The target was a phage tail assembly protein from Candidatus Hamiltonella defensa.

Target sequence: MKSIALSKPIKVHNETISVLDIQEPTFDQVEKFGIPFSYSERGDMRLDTRSALAYLPELAGIPRSSAQQLALHDVFVASMTLVGFF

Starting nanobody (both chains numbered sequentially): QVQLVESGGGLVQPGGSLRLSCAASGSFFLVYLMGWYRQAPGEQRESVASMNILGDAKYADSVKGRFTISRDNAKNTVALQMNSLKPEDTAVYYCHADALQGVILRRYWGQGTQVTVSS

Here is the predicted structure of the unmutated complex.
């Protein structure tokens, strides 16, 4: 589990949170959502944002509507945190 | 597109201290990882210390307990406090920043700063 301090708070079930706790993905989640990154021929890492965004509500234990409130900065920090589990 | 400016190198006696600093500027969404590599003459560049945006630090075994990395995310700066310096720490020290631009994470390097530890 990794905790992320949010740059902008979000609402979850009528509560405001400023910290997002991201769990490690399970086998079933990896099967469902795939690998959230790839490497180019030059070795640069590319985020797969469709995959990463599909993981986040489940790994953070929040509804998709709450995840949609995340600031773009926080989305990318969370996505890089997710990449770090692999 | 991303520039790194290093400072703080120099000549010091064994047992002395130095503090290296590095600032990243330019076009990026965020700087995920910042850190330091070093390269002595005739050797490969090796990792010394790094810190990600969450504050997780990693150190080479040869510097643990002597070097401390710190980072200011608001300023995109990283510093390396080097204590109890030994002649074997003599090297060019290179700052790096792994910056996310769009969906691409790419590593950028500073110009290097010389650290010399001599008796």

All structures and outcomes here are computed predictions, untested at the bench.

The first step made I53→K + G102→N + L105→D in the nanobody. I53 in CDR2 had rested against target V77. In CDR3, G102 had grazed target F76, while L105 had touched target M45 and M80 and formed a backbone hydrogen bond with M45. The set was predicted to be highly detrimental to binding, so the starting sequence remained the working design. No reliable bound arrangement emerged. Putting charges at two greasy contacts was a plausible cause, though the mutations were not tested separately.

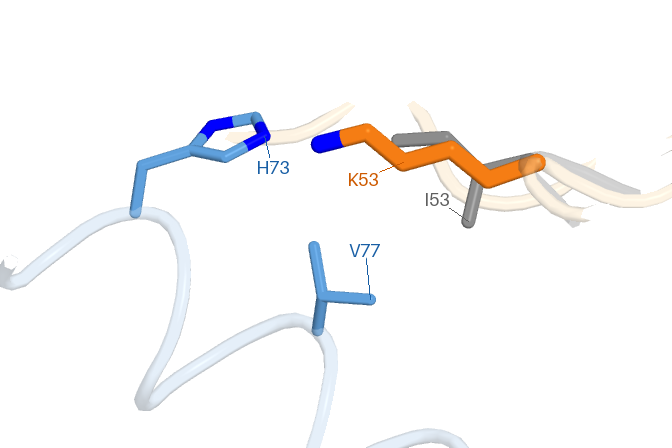
I53→K laid onto the earlier pose near target H73 and V77, with the old side chain gray, the new one orange and target residues blue. In every panel, a dashed line is a polar contact in that particular model; the discussion ignores those that don't recur across predictions.

Next came R106→K in CDR3, where the arginine had lain against target D44 and formed a salt bridge with it. The predicted grip neither tightened nor loosened, and R106 stayed. Lysine kept the contact but lost the salt bridge, suggesting that this charge pair contributed little.

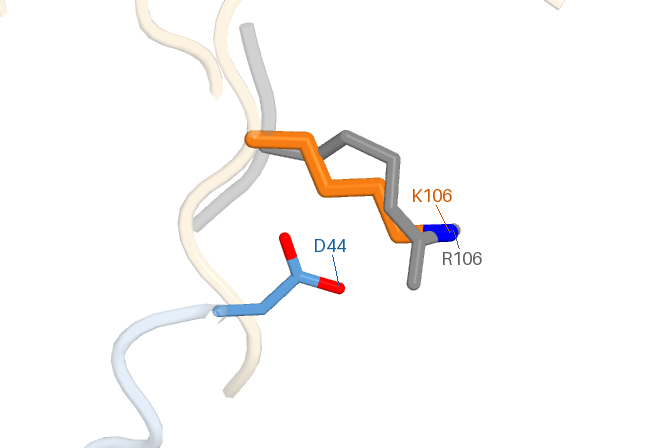
R106→K beside target D44.

L54→V + I104→K changed a CDR2 leucine that had touched target I4 and V77 and a CDR3 isoleucine that had lain against target D44 and R46. The computed verdict was strongly unfavorable, and the pair was dropped. The model could not place the variant with any certainty. Valine may have been too short, or lysine may have been repelled by target R46.

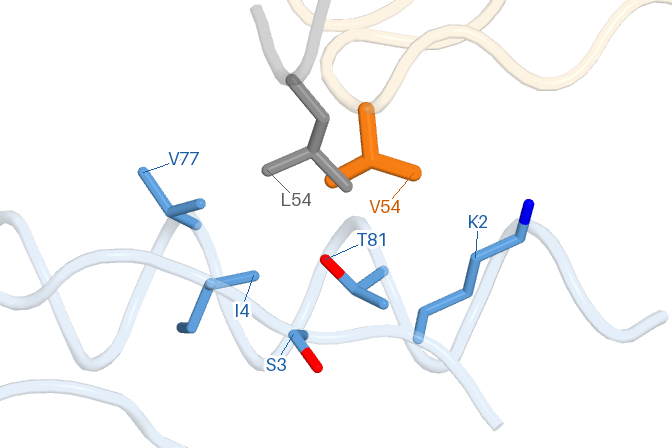
L54→V among target K2, S3, I4, V77 and T81.

The next step was L30→I + L54→P + L105→M. L30 in CDR1 had only brushed target H73, F76 and V77, L54 had met target I4 and V77, and L105 had sat against target M45 and M80. The combination was predicted to hurt binding and was not kept. I30 settled against target H73 and F76, while P54 and M105 retained their predecessors' partners, including the backbone bond to M45. The contacts did not explain the decline, although proline may have strained CDR2.

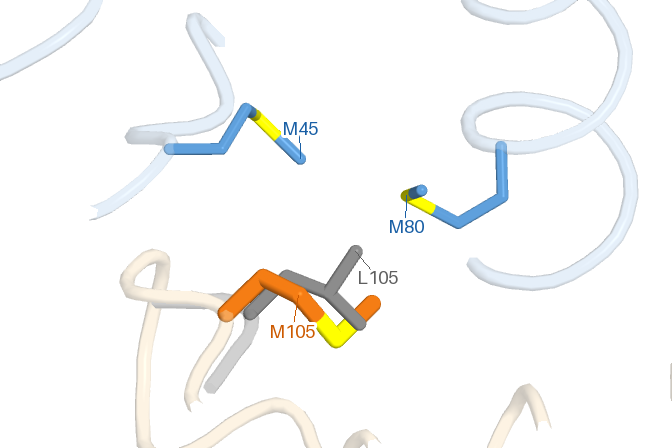
L105→M next to target M45 and M80.

F29→A + D56→E altered a CDR1 phenylalanine that had leaned on target L72 and F76 and a CDR2 aspartate that had formed a salt bridge with target K2. The modelled grip tightened, and this became the working design. A29 touched only F76, while E56 kept the salt bridge and also lay along K2. Binder L54 gained contact with target K2, and binder L100 with target M80. Removing the bulky ring may have let the loops settle better, but this step could not divide the credit.

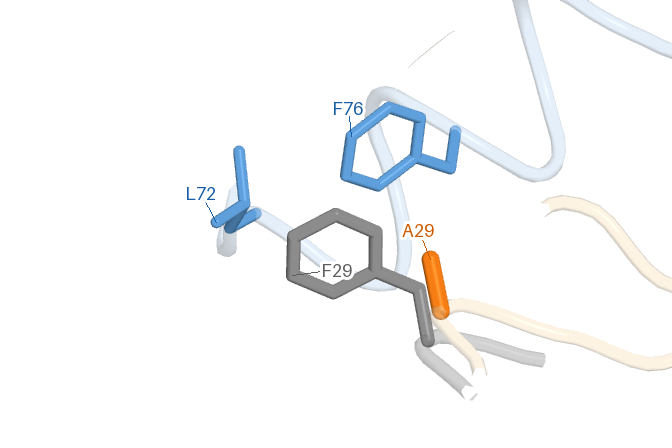
F29→A near target L72 and F76.

L30→F + V103→S + L105→T followed. L30 now rested on target F76 and V77. V103 and L105 had lain against target L47 and M45 respectively, each hydrogen bonding to its partner's backbone, and L105 had also reached target M80. The prediction was strongly unfavorable, and the set was discarded. No dependable complex was found. Serine and threonine can make the same backbone bonds, so lost hydrophobic cover around those bonds, or crowding by F30, seemed the likelier explanation.

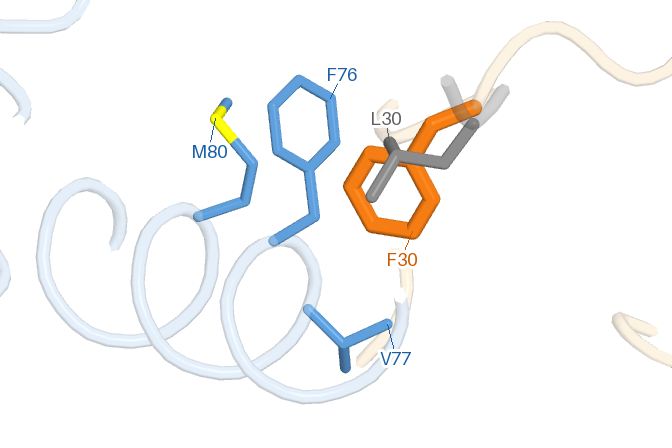
L30→F near target F76, V77 and M80.

A99→P changed a CDR3 residue that had made no consistent contact with the target. It was predicted to do major harm to binding, so A99 stayed. The variant had no well-defined placement. Proline restricts the backbone and lacks an amide hydrogen, so it probably disturbed the loop shape that presented binder residues 100 to 106.

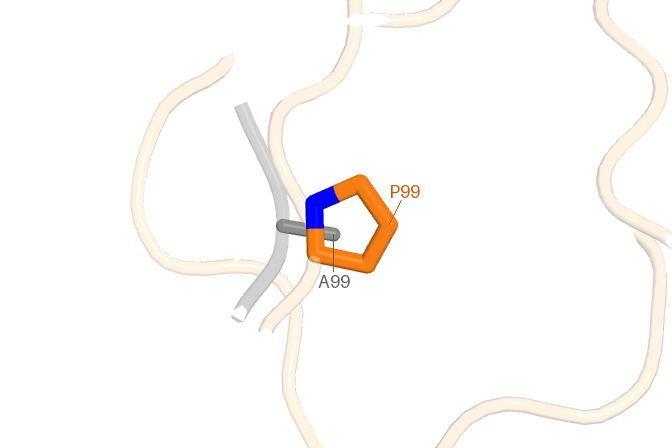
A99→P, with no target residue close enough to be drawn.

Y32→I replaced a CDR1 tyrosine that had pressed against target M80. The predicted grip loosened sharply, and the mutation was rejected. No trustworthy binding geometry remained. Hydrophobicity alone was apparently insufficient, perhaps because short, branched isoleucine could not cover the methionine as a flat ring did.

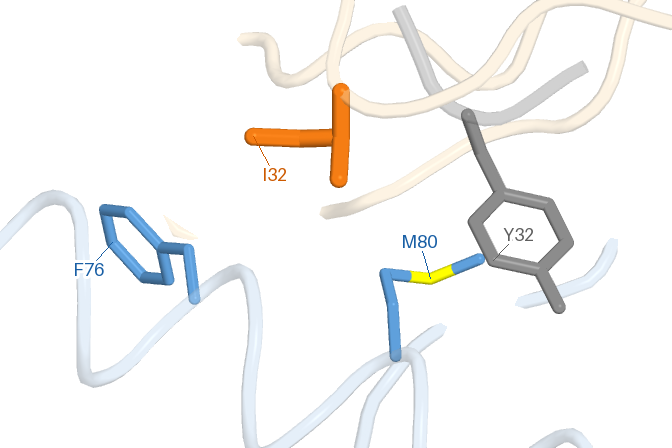
Y32→I near target F76 and M80.

Y32→W changed the same tyrosine over target M80. The computed call was favorable, and W32 joined the working design. Tryptophan kept M80 and extended to target T81, although binder L54 lost its contact with target K2. The broader ring probably covered more of this target helix, and aromatic faces generally pair well with methionine.

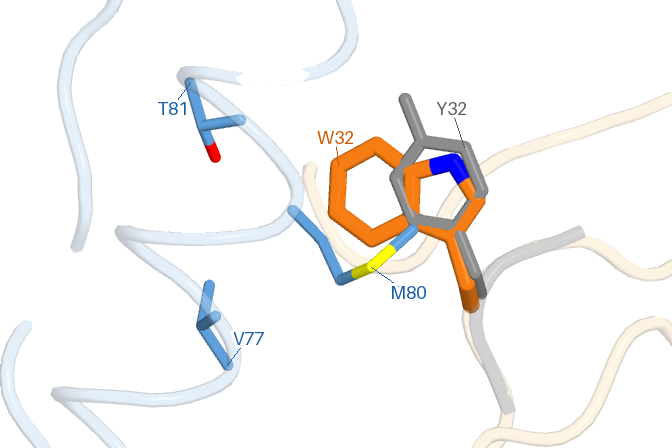
Y32→W beside target V77, M80 and T81.

E56→D shortened the glutamate that had lain along target K2 and formed a salt bridge with it. This was predicted to be neutral for binding, and E56 stayed. Aspartate preserved the bridge without the extra packing, and binder L54 lost a contact it had been making with target T81. Either acid seemed adequate, hinting that F29→A had mattered more in the earlier pair, though that comparison predated W32.

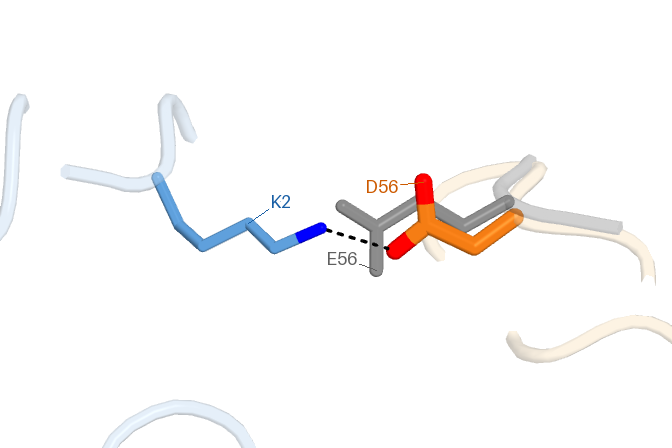
E56→D beside target K2.

A29→Y + L100→F + G102→Y introduced three aromatic rings. A29 had touched target F76, L100 in CDR3 had covered target F76 and M80, and G102 had skimmed F76. The modelled grip loosened, and the working design stood. F100 added target M45 and L47 to its partners, while neither tyrosine found a new one. Binder L54 shifted from target T81 to I4 and V77, binder L30 lost target V77, and binder E56 lost its packing against target K2. The added bulk may have nudged the other loops out of place.

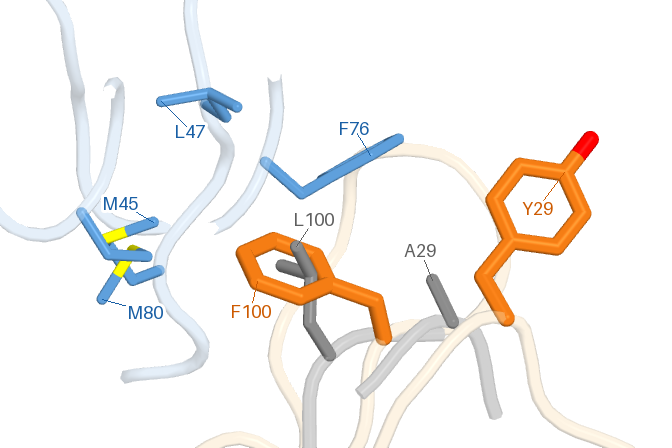
L100→F and A29→Y with target M45, L47, F76 and M80.

R106→Y swapped out the arginine that had contacted and charge-paired with target D44. The predicted effect was neutral, and it was not adopted at this step. Tyrosine lay against D44 without a salt bridge, and binder L54 picked up target I4. As with lysine, contact appeared to be enough here.

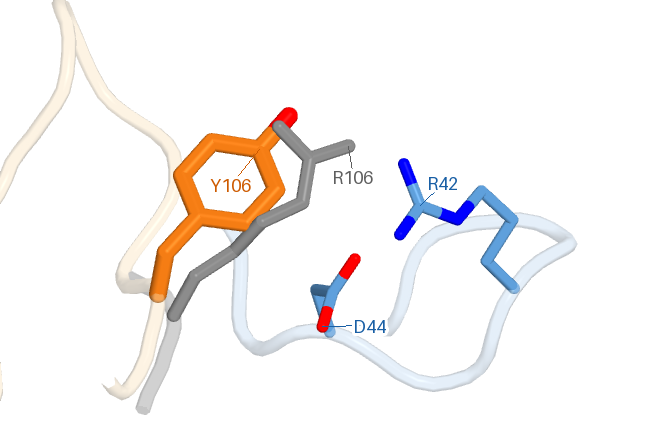
R106→Y near target R42 and D44.

W32→M + G102→L replaced the tryptophan spanning target M80 and T81 and the glycine at the edge of target F76. The pair was expected to weaken binding severely and was dropped. The model found no convincing complex. Losing the ring fitted the Y32→I result, but leucine might also have hindered a turn that needed glycine's flexibility.

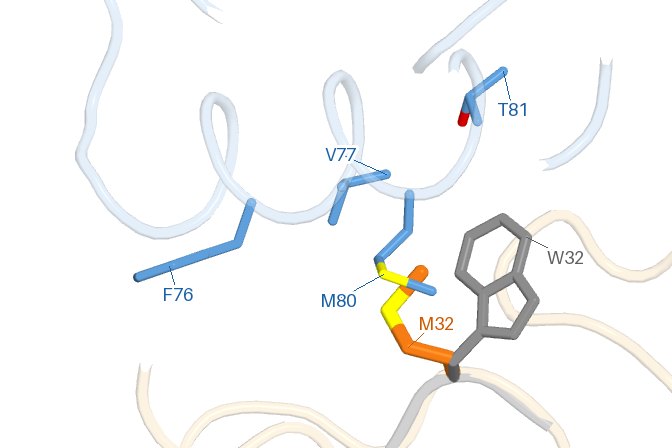
W32→M laid onto the earlier pose near target F76, V77, M80 and T81.

In L54→F + V103→I, the leucine had been touching target T81, and the valine had rested on target L47 and bonded to its backbone. The predicted grip loosened greatly, and neither mutation was kept. F54 met target K2, I4 and V77, while I103 held the backbone bond but moved its side-chain contact to target R46. Binder I53 lost target V77, and binder E56 no longer lay along target K2. The ring may have displaced its CDR2 neighbors, though losing side-chain contact with target L47 could also have counted.

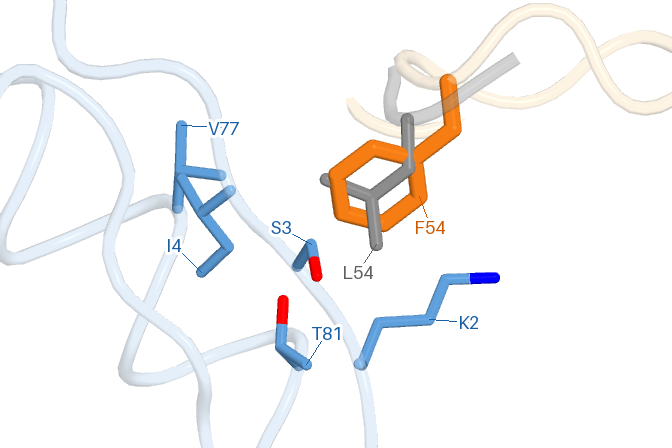
L54→F among target K2, S3, I4, V77 and T81.

L30→W + W32→Y changed the leucine on target F76 and V77 and the tryptophan on target M80 and T81. The computed verdict was strongly unfavorable, leaving the working design unchanged. No credible bound arrangement appeared. Y32 had been workable earlier, so crowding by W30 was the likelier main cause, consistent with the step containing F30.

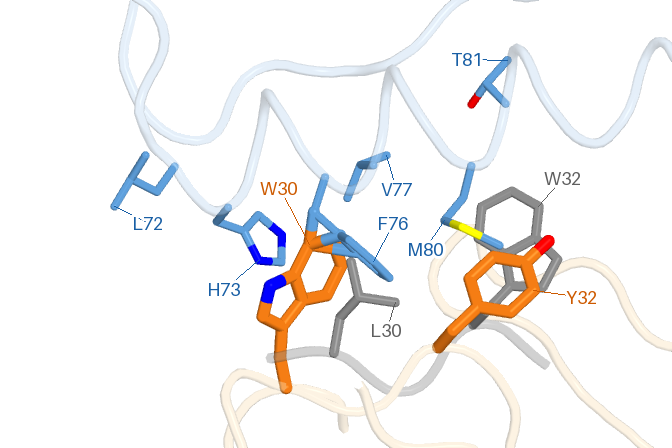
L30→W and W32→Y with target L72, H73, F76, V77, M80 and T81.

I53→L reshaped the side chain resting on target V77. It was predicted to leave binding about the same, and I53 stayed. Leucine only grazed V77, suggesting that a snug fit there was not essential.

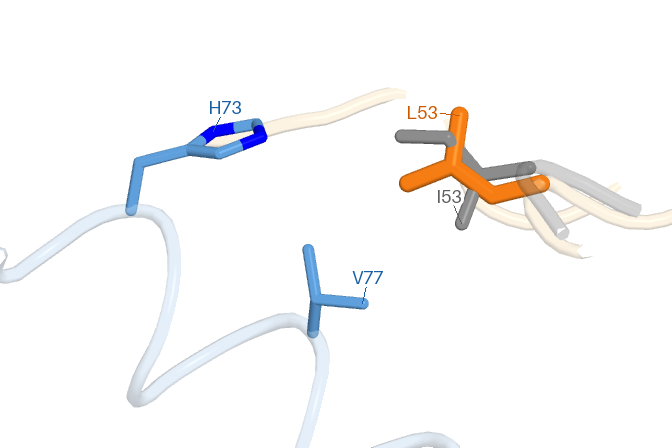
I53→L near target H73 and V77.

Then came I53→V + I104→W + R106→Y. I53 had touched target V77, I104 had lain against target D44 and R46, and R106 had formed its salt bridge with D44. The modelled grip tightened, and all three entered the working design. V53 kept V77 and Y106 kept contact with D44, while W104 spread across target S40, D44, M45 and R46. Binder V103 also gained target R46. A broad ring suits a flat strand surface and can stack against arginine. With R106→Y neutral alone, W104 was the likeliest contributor, although it was never isolated.

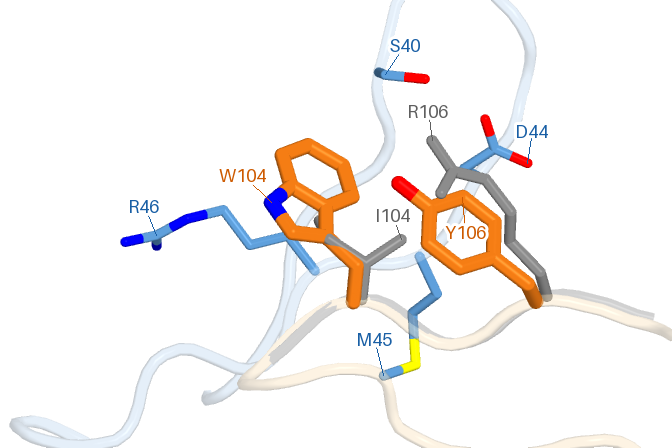
I104→W and R106→Y with target S40, D44, M45 and R46.

L54→S + L100→Y + V103→Q altered residues that had contacted target I4 and T81, F76 and M80, and R46 and L47, respectively. The prediction was strongly unfavorable, and the set was rejected. The variant could not be placed reliably. Each mutation brought a polar group into a largely hydrophobic contact, where shedding water may have cost more than it returned.

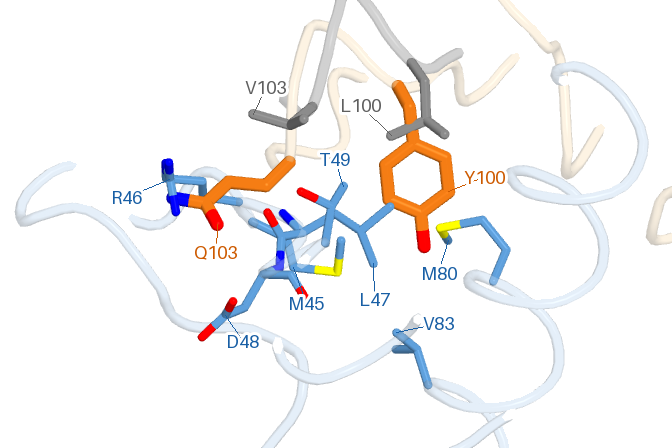
L100→Y and V103→Q laid onto the earlier pose near target M45, R46, L47 and M80.

E56→L + L100→F replaced the acid paired with target K2 and the leucine on target F76 and M80. The pair was predicted to be very damaging to binding and was not kept. No clear complex emerged. Leucine could not form the salt bridge, but F100 had also featured in an earlier decline, so either could have been responsible.

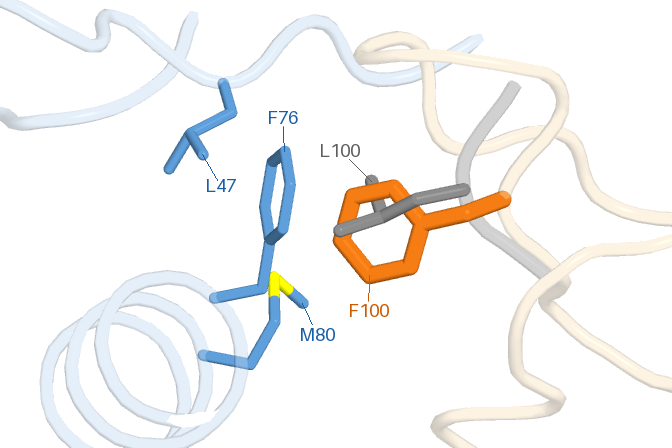
L100→F near target L47, F76 and M80.

The best design overall carried F29→A + Y32→W + I53→V + D56→E + I104→W + R106→Y. It was predicted to bind far better than the start, and its interface was modelled with confidence. In it, W32 touched target M80 but no longer T81.

Final sequence: QVQLVESGGGLVQPGGSLRLSCAASGSFALVWLMGWYRQAPGEQRESVASMNVLGEAKYADSVKGRFTISRDNAKNTVALQMNSLKPEDTAVYYCHADALQGVWLYRYWGQGTQVTVSS

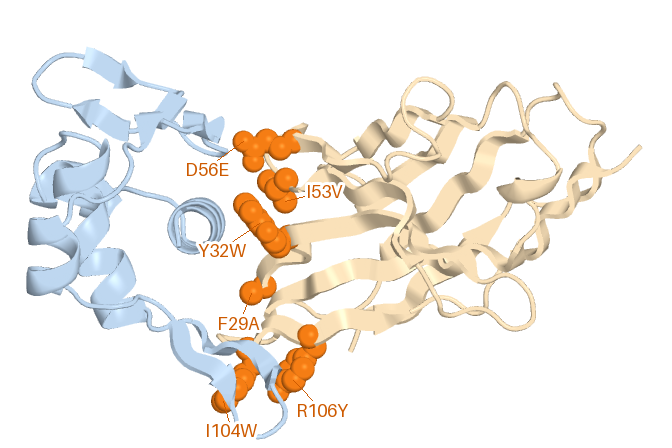
The whole final complex, with the target pale blue, the binder pale orange and side chains that differ from the start as orange spheres.

Overall, the predictions favored a binder that covered the target's helical patch at F76, V77 and M80 while pairing with its D44 to L47 strand. On the helix, they favored an aromatic at binder position 32, preferably tryptophan, with alanine at 29, leucines at 30 and 100, and an aliphatic residue at 53. Along the strand, they favored V103 and L105 making backbone bonds to target L47 and M45, with tryptophan at 104 lying over target S40, D44 and R46. Near the target's N-terminus, they favored leucine at 54 and either acid at 56, facing target K2. Position 106 accepted arginine, lysine or tyrosine.

The clearest things to avoid were proline at binder position 99 and loss of the ring at 32. On weaker evidence, from combined mutations only, the predictions also disfavored rings at 30, 54 or 100, replacing G102, removing the acid at 56, and polar or charged side chains at 53, 54 or 103 to 105.